Client: A lone histidine sits among the largely nonpolar side chains of the site on my target, an HTH tetR-type domain-containing protein from Mycobacteriales.

Target: MKETVKSVGQRKGARTSTRKVRNTASPADQEAAILAAAASEFAEVGVRRANIDEVAARAGVSRSTLYRRFPNKEALLYAVANDAYERGMQKLEASVKGMGPKEALVEAFAVGAELVMSDPLLSRLVLTDSEIKSVTAKMTSLFIDMVTDRVAATLREEGAQMPVEDLLEAVEIHMRLVISLLETPPSDPARTEPQRVRDFAAKFLAPMIW

Starting minibinder: MRRRRLDSSRRRRRMPTFVQLWVFFIYFMVIVRLFFDFKDDDDDDDDDDDEEREEKIIEKLQKIFKKKFDDMFDFDDD

Structure prediction before any mutation:
Amino acid sequence: MKETVKSVGQRKGARTSTRKVRNTASPADQEAAILAAAASEFAEVGVRRANIDEVAARAGVSRSTLYRRFPNKEALLYAVANDAYERGMQKLEASVKGMGPKEALVEAFAVGAELVMSDPLLSRLVLTDSEIKSVTAKMTSLFIDMVTDRVAATLREEGAQMPVEDLLEAVEIHMRLVISLLETPPSDPARTEPQRVRDFAAKFLAPMIW
Amino acid sequence: MRRRRLDSSRRRRRMPTFVQLWVFFIYFMVIVRLFFDFKDDDDDDDDDDDEEREEKIIEKLQKIFKKKFDDMFDFDDD
């Protein structure tokens, strides 16, 4: 009787021996492992040098399994970005639960900056790279133009009463300041401590929305 | 307790404005950086081709962001 330790996904009693040991966790768990591995690879070597074989190895899946889920590197990039979005949403939503609008502004600023600075993928992708500075400036302008009207409208729905022209400019100032501080963080590390960041936002950012 | 509001996840997402803004900002910056890092690896020495490629990438990104933005900011209007 040949008894092998039952490994990932193998049916009891049938061992074709040593083909490959696979992670047989749920499809969602397998996908999470692939995305975590991809994020690590992108964070370590950048997208250009990222190696799909290395992602598969880190995730504990075969190359063919990876390609079935993500047929190309572009599909993997989208999935990693959506995963970052979902993780950011979960953390930020939890951190501001039960807060009013101004308190949520302050907390979102502090937690958002913390997410960017502490996450290896986000910090590599958001904070650095002077080689594409002109393209980044164009996309930053597009971002601000895209969000300003809607953000101002939702702030109005939350109770902001300032004149609409002032509200639009306040939103733009907020965005430009966030981007600037992420690109060029304060040189004094004490200014990045969580309470100092909240104090800054409460003193300078929250009063701009009234 | 068999009654679950599966559709409530779509309607309960009334996140504060600055949470939505930050989450969309993270998505935006990640997508921009990933796409430009990815496309720049296909070296092309022609300046006209480079500017044309950038414009095409920017147009593609604008469509992606509009879709995501509409999904995020507008789905709660009810």

Consultant: The binder's main helix, Thr17 to Asp37, lies along that site, supported by the following helix. Every structure and effect on binding here is a computed judgment, not a measurement. Residues being replaced are always the binder's, and the partners they touch are the target's.

Client: Val23, in the main helix, packs on Tyr85 and Met89, while Lys66, in the supporting helix, has no steady partner. True or false: Val23 to Gly with Lys66 to Glu strengthens binding.

Consultant: True, predicted binding improves, and this mutant becomes the working design. Gly23 only grazes Tyr85, Met89 and Leu92, Glu66 brushes Met146, and the binder's Val19 gains Met89. Losing bulk may let the helix settle, but neither replacement is tested alone.

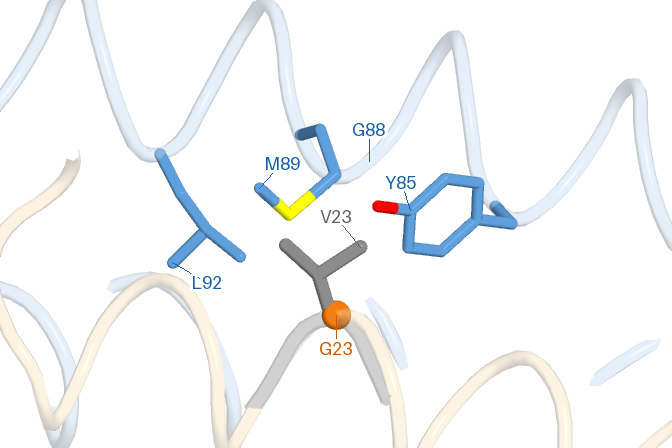
Val23 to Gly near Tyr85, Met89 and Leu92, with the old side chain gray, the new one orange and target residues blue. These views use one predicted model apiece and draw its polar contacts as dashes; the text goes by what most predictions agree on, which may be fewer bonds.

Client: Thr17 hydrogen-bonds to Thr154 and Glu158, and Ile58, in the supporting helix, packs on Met139. Is Thr17 to Trp with Ile58 to Gln predicted to be the better binder?

Consultant: No, predicted worse. Trp17 reaches Leu105, His174 and Ile209 but loses the hydrogen bonds, while Gln58 lies against Lys138 and Met139. The extra packing may not repay the lost polar anchor.

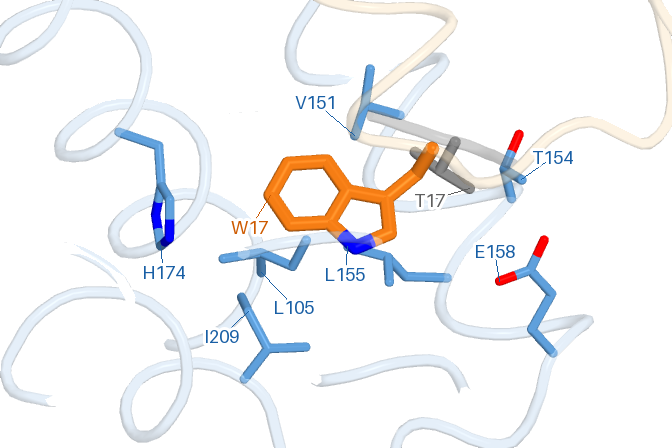
Thr17 to Trp near target Leu105, Thr154, Glu158 and His174.

Client: Trp22 sits against Ala108, Phe109, Gly112 and Val178, and Val30 against Ala81 and Leu122. Does Trp22 to Tyr with Val30 to Leu hurt or help?

Consultant: Neither, by prediction, so the working design stays. Tyr22 keeps Ala108 and Phe109 and hydrogen-bonds to His174, perhaps offsetting its smaller ring. Leu30 finds nonpolar partners in Ala81, Leu121 and Leu125.

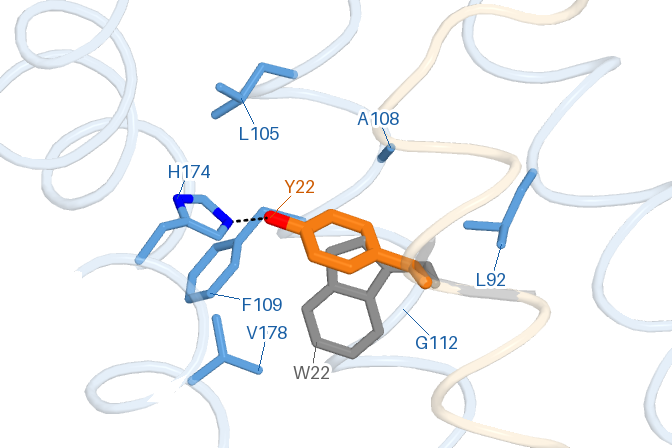
Trp22 to Tyr near target Ala108, Phe109 and His174.

Client: Tyr27 packs on Ala81, Asn82 and Tyr85, and Ile58 on Met139. Does Tyr27 to His with Ile58 to Thr retain, exceed or fall short of the working design's binding?

Consultant: It falls far short in the prediction. His27 keeps Tyr85 and hydrogen-bonds to Asn82 but loses Ala81, while Thr58 still meets Met139. Both are smaller and more polar, which probably suits these nonpolar surfaces poorly.

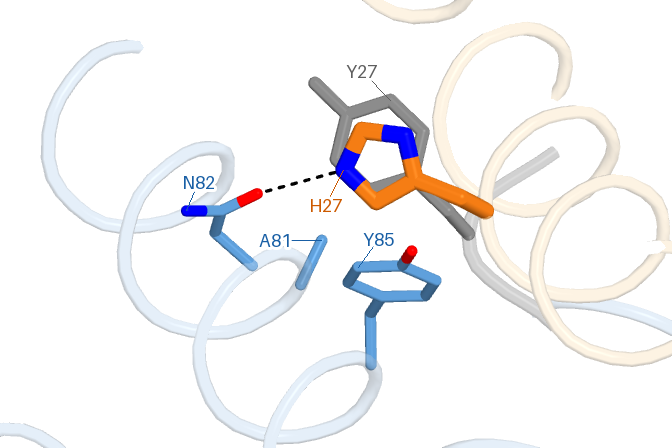
Tyr27 to His near target Ala81, Asn82 and Tyr85.

Client: Phe18 contacts Leu105, Leu155 and His174, and Phe28 contacts Met139 and Phe143. Would Phe18 to Gln with Phe28 to Met bind more weakly or more strongly?

Consultant: More weakly, the prediction suggests. Met28 keeps both partners, but Gln18 holds only Leu105. A polar amide seems a poor substitute for a ring among leucines, though Met28 may share the cost.

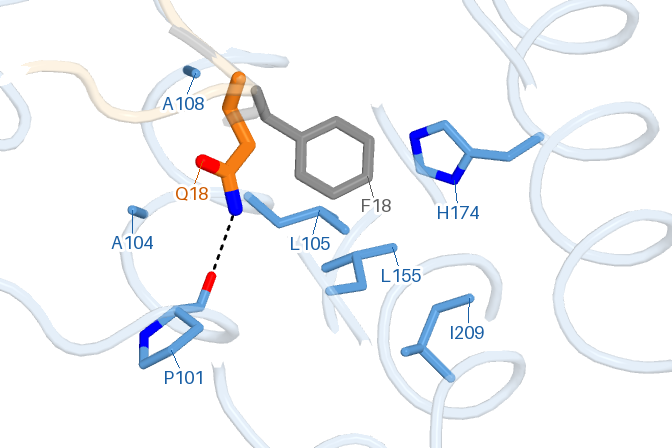
Phe18 to Gln near target Leu105, Leu155 and His174.

Client: Arg33, late in the main helix, forms a salt bridge with Asp129, and Glu54, in the supporting helix, forms one with Lys138. Does Arg33 to Ile with Glu54 to Gln improve on the working design?

Consultant: No, computed binding is on a par. Ile33 packs on Leu122 and Leu125, and Gln54 on Val135. Either the salt bridges contribute little or the new packing compensates.

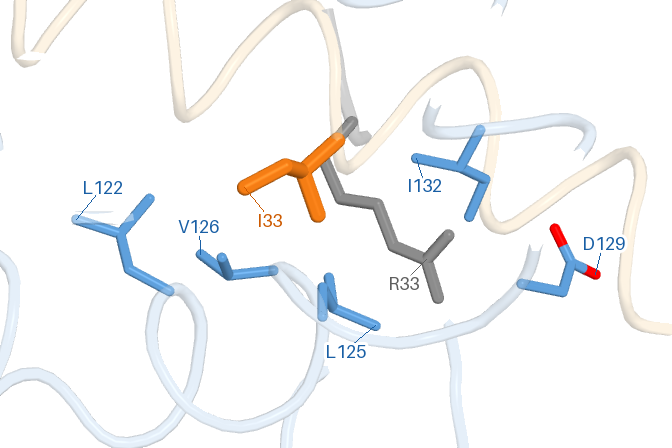
Arg33 to Ile near target Leu122, Leu125 and Asp129.

Client: Tyr27 rests on Ala81, Asn82 and Tyr85, and Leu61, in the supporting helix, on Met139. True or false: Tyr27 to Ala with Leu61 to Met strengthens binding.

Consultant: False; predicted binding gets much weaker. Met61 preserves its contact, whereas Ala27 reaches only Tyr85. Together with the histidine result, this suggests that position 27 needs a large ring to cover the target's helix.

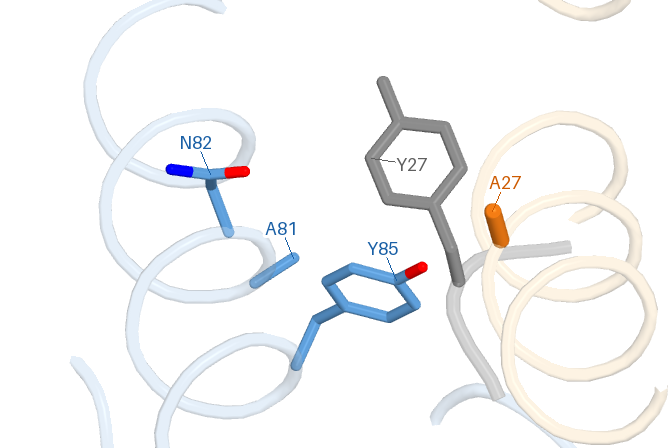
Tyr27 to Ala near target Ala81, Asn82 and Tyr85.

Client: Tyr27 has those same partners, and its neighbor Phe28 packs on Met139 and Phe143. Is Tyr27 to Phe with Phe28 to Tyr the better binder?

Consultant: Yes, predicted better, and both replacements enter the working design. Phe27 keeps its partners and adds Tyr78. Tyr28 keeps its packing and hydrogen-bonds to the side chain and backbone of Thr140. The swap plausibly puts the hydroxyl where it has a partner, although either change could drive the gain.

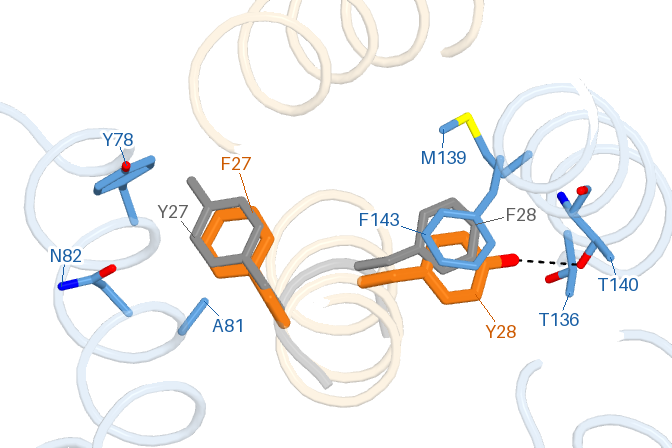
Tyr27 to Phe and Phe28 to Tyr near target Tyr78, Ala81, Thr140 and Phe143.

Client: Pro16, just before the main helix, touches Val96 and Ala104, and Trp22 lies against Leu92, Ala108, Phe109 and Val178. Does Pro16 to Tyr with Trp22 to Tyr hurt or help?

Consultant: Neither, as modelled, so neither is kept. Tyr16 retains proline's partners and hydrogen-bonds to the backbone of Met99. Tyr22 again bonds to His174, so this pocket appears to accept either ring.

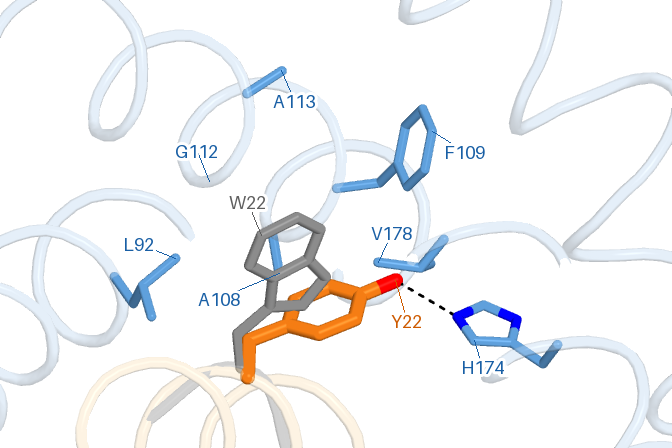
Trp22 to Tyr near target Leu92, Phe109 and His174.

Client: At opposite ends of the main helix, Val19 packs on Met89, Leu92 and Val96, and Asp37 on Val47 and Arg48. Does Val19 to Ala with Asp37 to Leu retain, exceed or fall short of the current binding?

Consultant: It is expected to retain it. Ala19 keeps only Val96, while Leu37 adds Thr128, Glu131 and Ile132. Packing gained at one end may balance packing lost at the other.

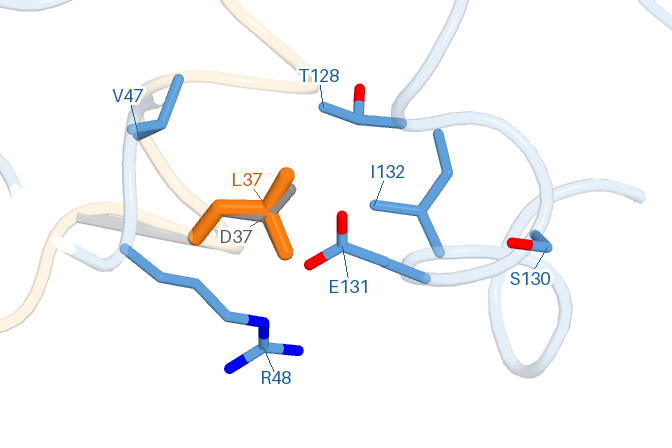
Asp37 to Leu near target Val47, Arg48, Thr128 and Ile132.

Client: Thr17 hydrogen-bonds to Glu158, and Phe73, late in the supporting helix, just skims Arg150 and Thr154. Would Thr17 to Val with Phe73 to Leu bind more weakly or more strongly?

Consultant: Far more weakly, by prediction. Val17 still packs on Val151, Thr154 and Leu155 but loses the bonds to Glu158, and Leu73 rests on Arg150. Valine is threonine's size without its hydroxyl, so that group probably matters, though Leu73 may contribute.

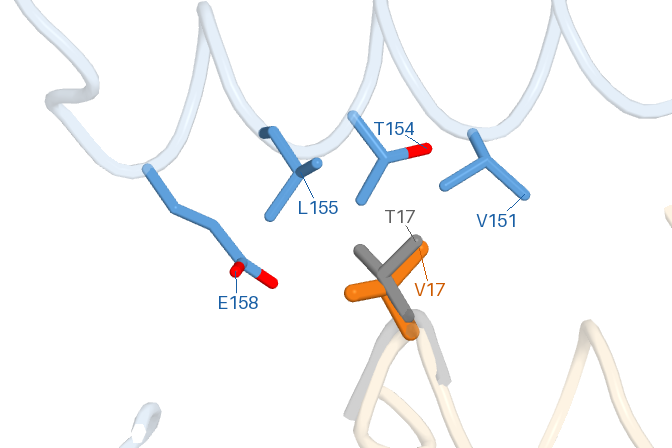
Thr17 to Val near target Val151, Thr154, Leu155 and Glu158.

Client: Phe24, in the main helix, packs on Phe143, and Glu66 hardly reaches Met146. Is binding improved by Phe24 to Glu with Glu66 to Arg?

Consultant: No, predicted binding is level. Glu24 still meets Phe143 and forms a salt bridge with Arg150, which may make a charge tolerable there. Arg66 finds no lasting partner.

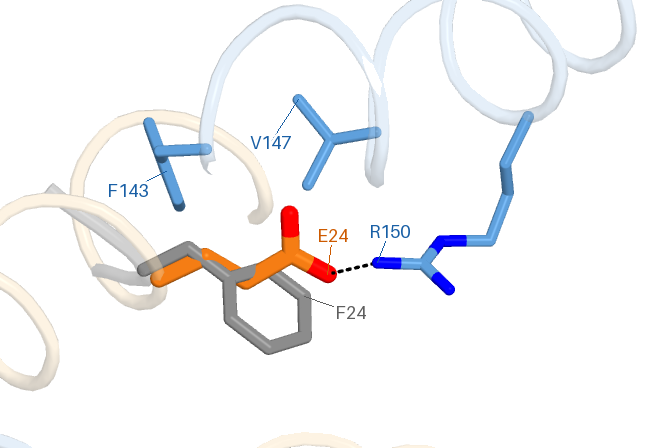
Phe24 to Glu near target Phe143, Val147 and Arg150.

Client: Phe36 packs on Ile132 and Val135, and Asp40, in the loop beyond it, grazes Ile52 and Tyr67. True or false: Phe36 to Thr with Asp40 to Leu strengthens binding.

Consultant: False; computed binding is essentially unchanged. Thr36 keeps Val135, and Leu40 leans on Lys73. The ring at 36 seems dispensable, unless Leu40 covers its loss.

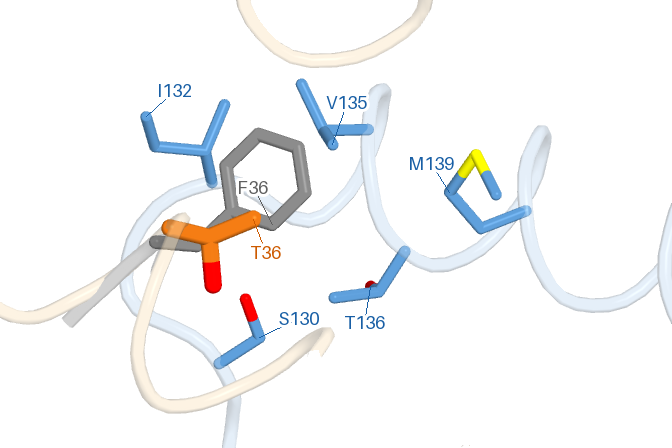
Phe36 to Thr near target Ile132 and Val135.

Client: Phe27 contacts Tyr78, Ala81, Asn82 and Tyr85, while Lys39, in the loop, has no steady partner. Is Phe27 to Tyr with Lys39 to Glu the better binder?

Consultant: No, predicted worse. Tyr27 loses the contact with Tyr78, and Glu39 sits near the like-charged Glu74. That fits a preference for phenylalanine at 27, but repulsion could also explain it.

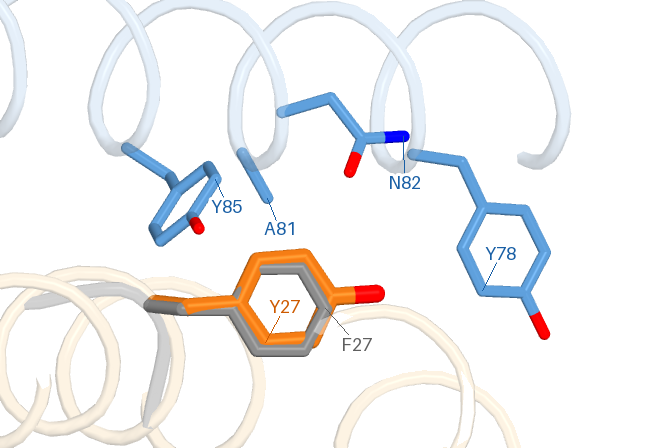
Phe27 to Tyr near target Tyr78, Ala81, Asn82 and Tyr85.

Client: Phe18 nestles among Leu105, Leu155, His174 and Ile209, and Ile58 against Val135 and Met139. Does Phe18 to Gly with Ile58 to Asp hurt or help?

Consultant: It is predicted to hurt badly. No reliable bound arrangement emerges, so new contacts can't be described. Emptying one nonpolar pocket while putting a charge against another nonpolar patch is a plausible cause.

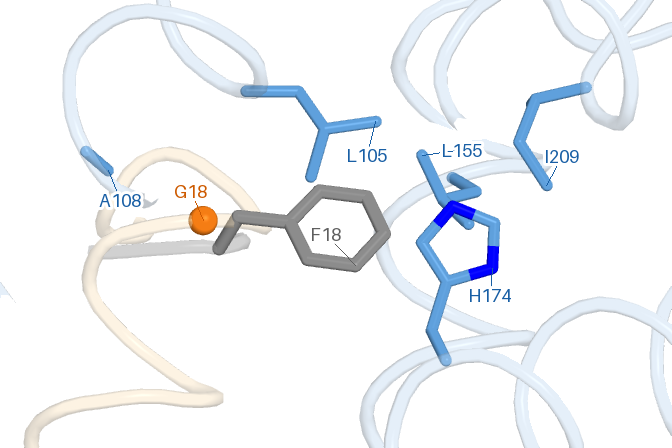
Phe18 to Gly near target Leu105, Leu155, His174 and Ile209.

Client: Arg11, ahead of the main helix, forms a salt bridge with Glu93, and Lys60, in the supporting helix, forms one with Glu74. Does Arg11 to Lys with Lys60 to Arg retain, exceed or fall short of the working design's binding?

Consultant: It retains it in the prediction. Arg60 preserves the bridge to Glu74, while Lys11 has no stable contact, so the Glu93 bridge probably adds little.

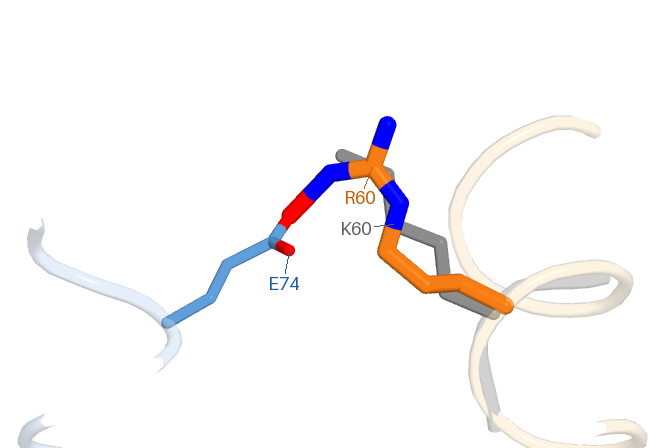
Lys60 to Arg near target Glu74.

Client: Which design is best overall?

Consultant: The working design carrying Val23 to Gly, Lys66 to Glu, Tyr27 to Phe and Phe28 to Tyr. It is predicted to bind far better than the start, with a confidently modelled interface.

Final sequence: MRRRRLDSSRRRRRMPTFVQLWGFFIFYMVIVRLFFDFKDDDDDDDDDDDEEREEKIIEKLQKIFEKKFDDMFDFDDD

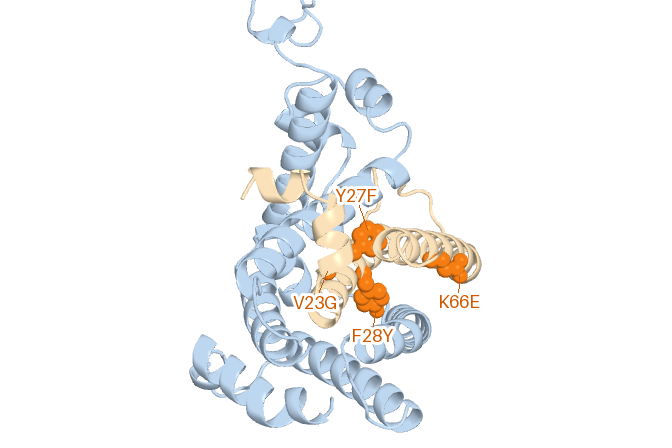
The final complex, with the target pale blue, the binder pale orange and side chains that differ from the start as orange spheres.

Client: What does this target want from a binder?

Consultant: The predictions favor a largely nonpolar helix with a few well-placed hydroxyls, though the replacements come in pairs, so individual roles are inferred. On the binder, they favor threonine at 17 bonding to the target's Glu158, phenylalanine at 18 among its leucines, and tryptophan or tyrosine at 22. Phenylalanine at 27 suits the target's surface from Tyr78 to Tyr85, and tyrosine at 28 reaches its Thr140. Glycine fits at 23, and a nonpolar residue at 58 covers the target's Met139. Binder positions 24, 33, 36 and 37 look more forgiving.

The predictions argue against dropping the hydroxyl at 17, shrinking the rings at 18 or 27, making 58 polar, or placing an acid near the target's Glu74.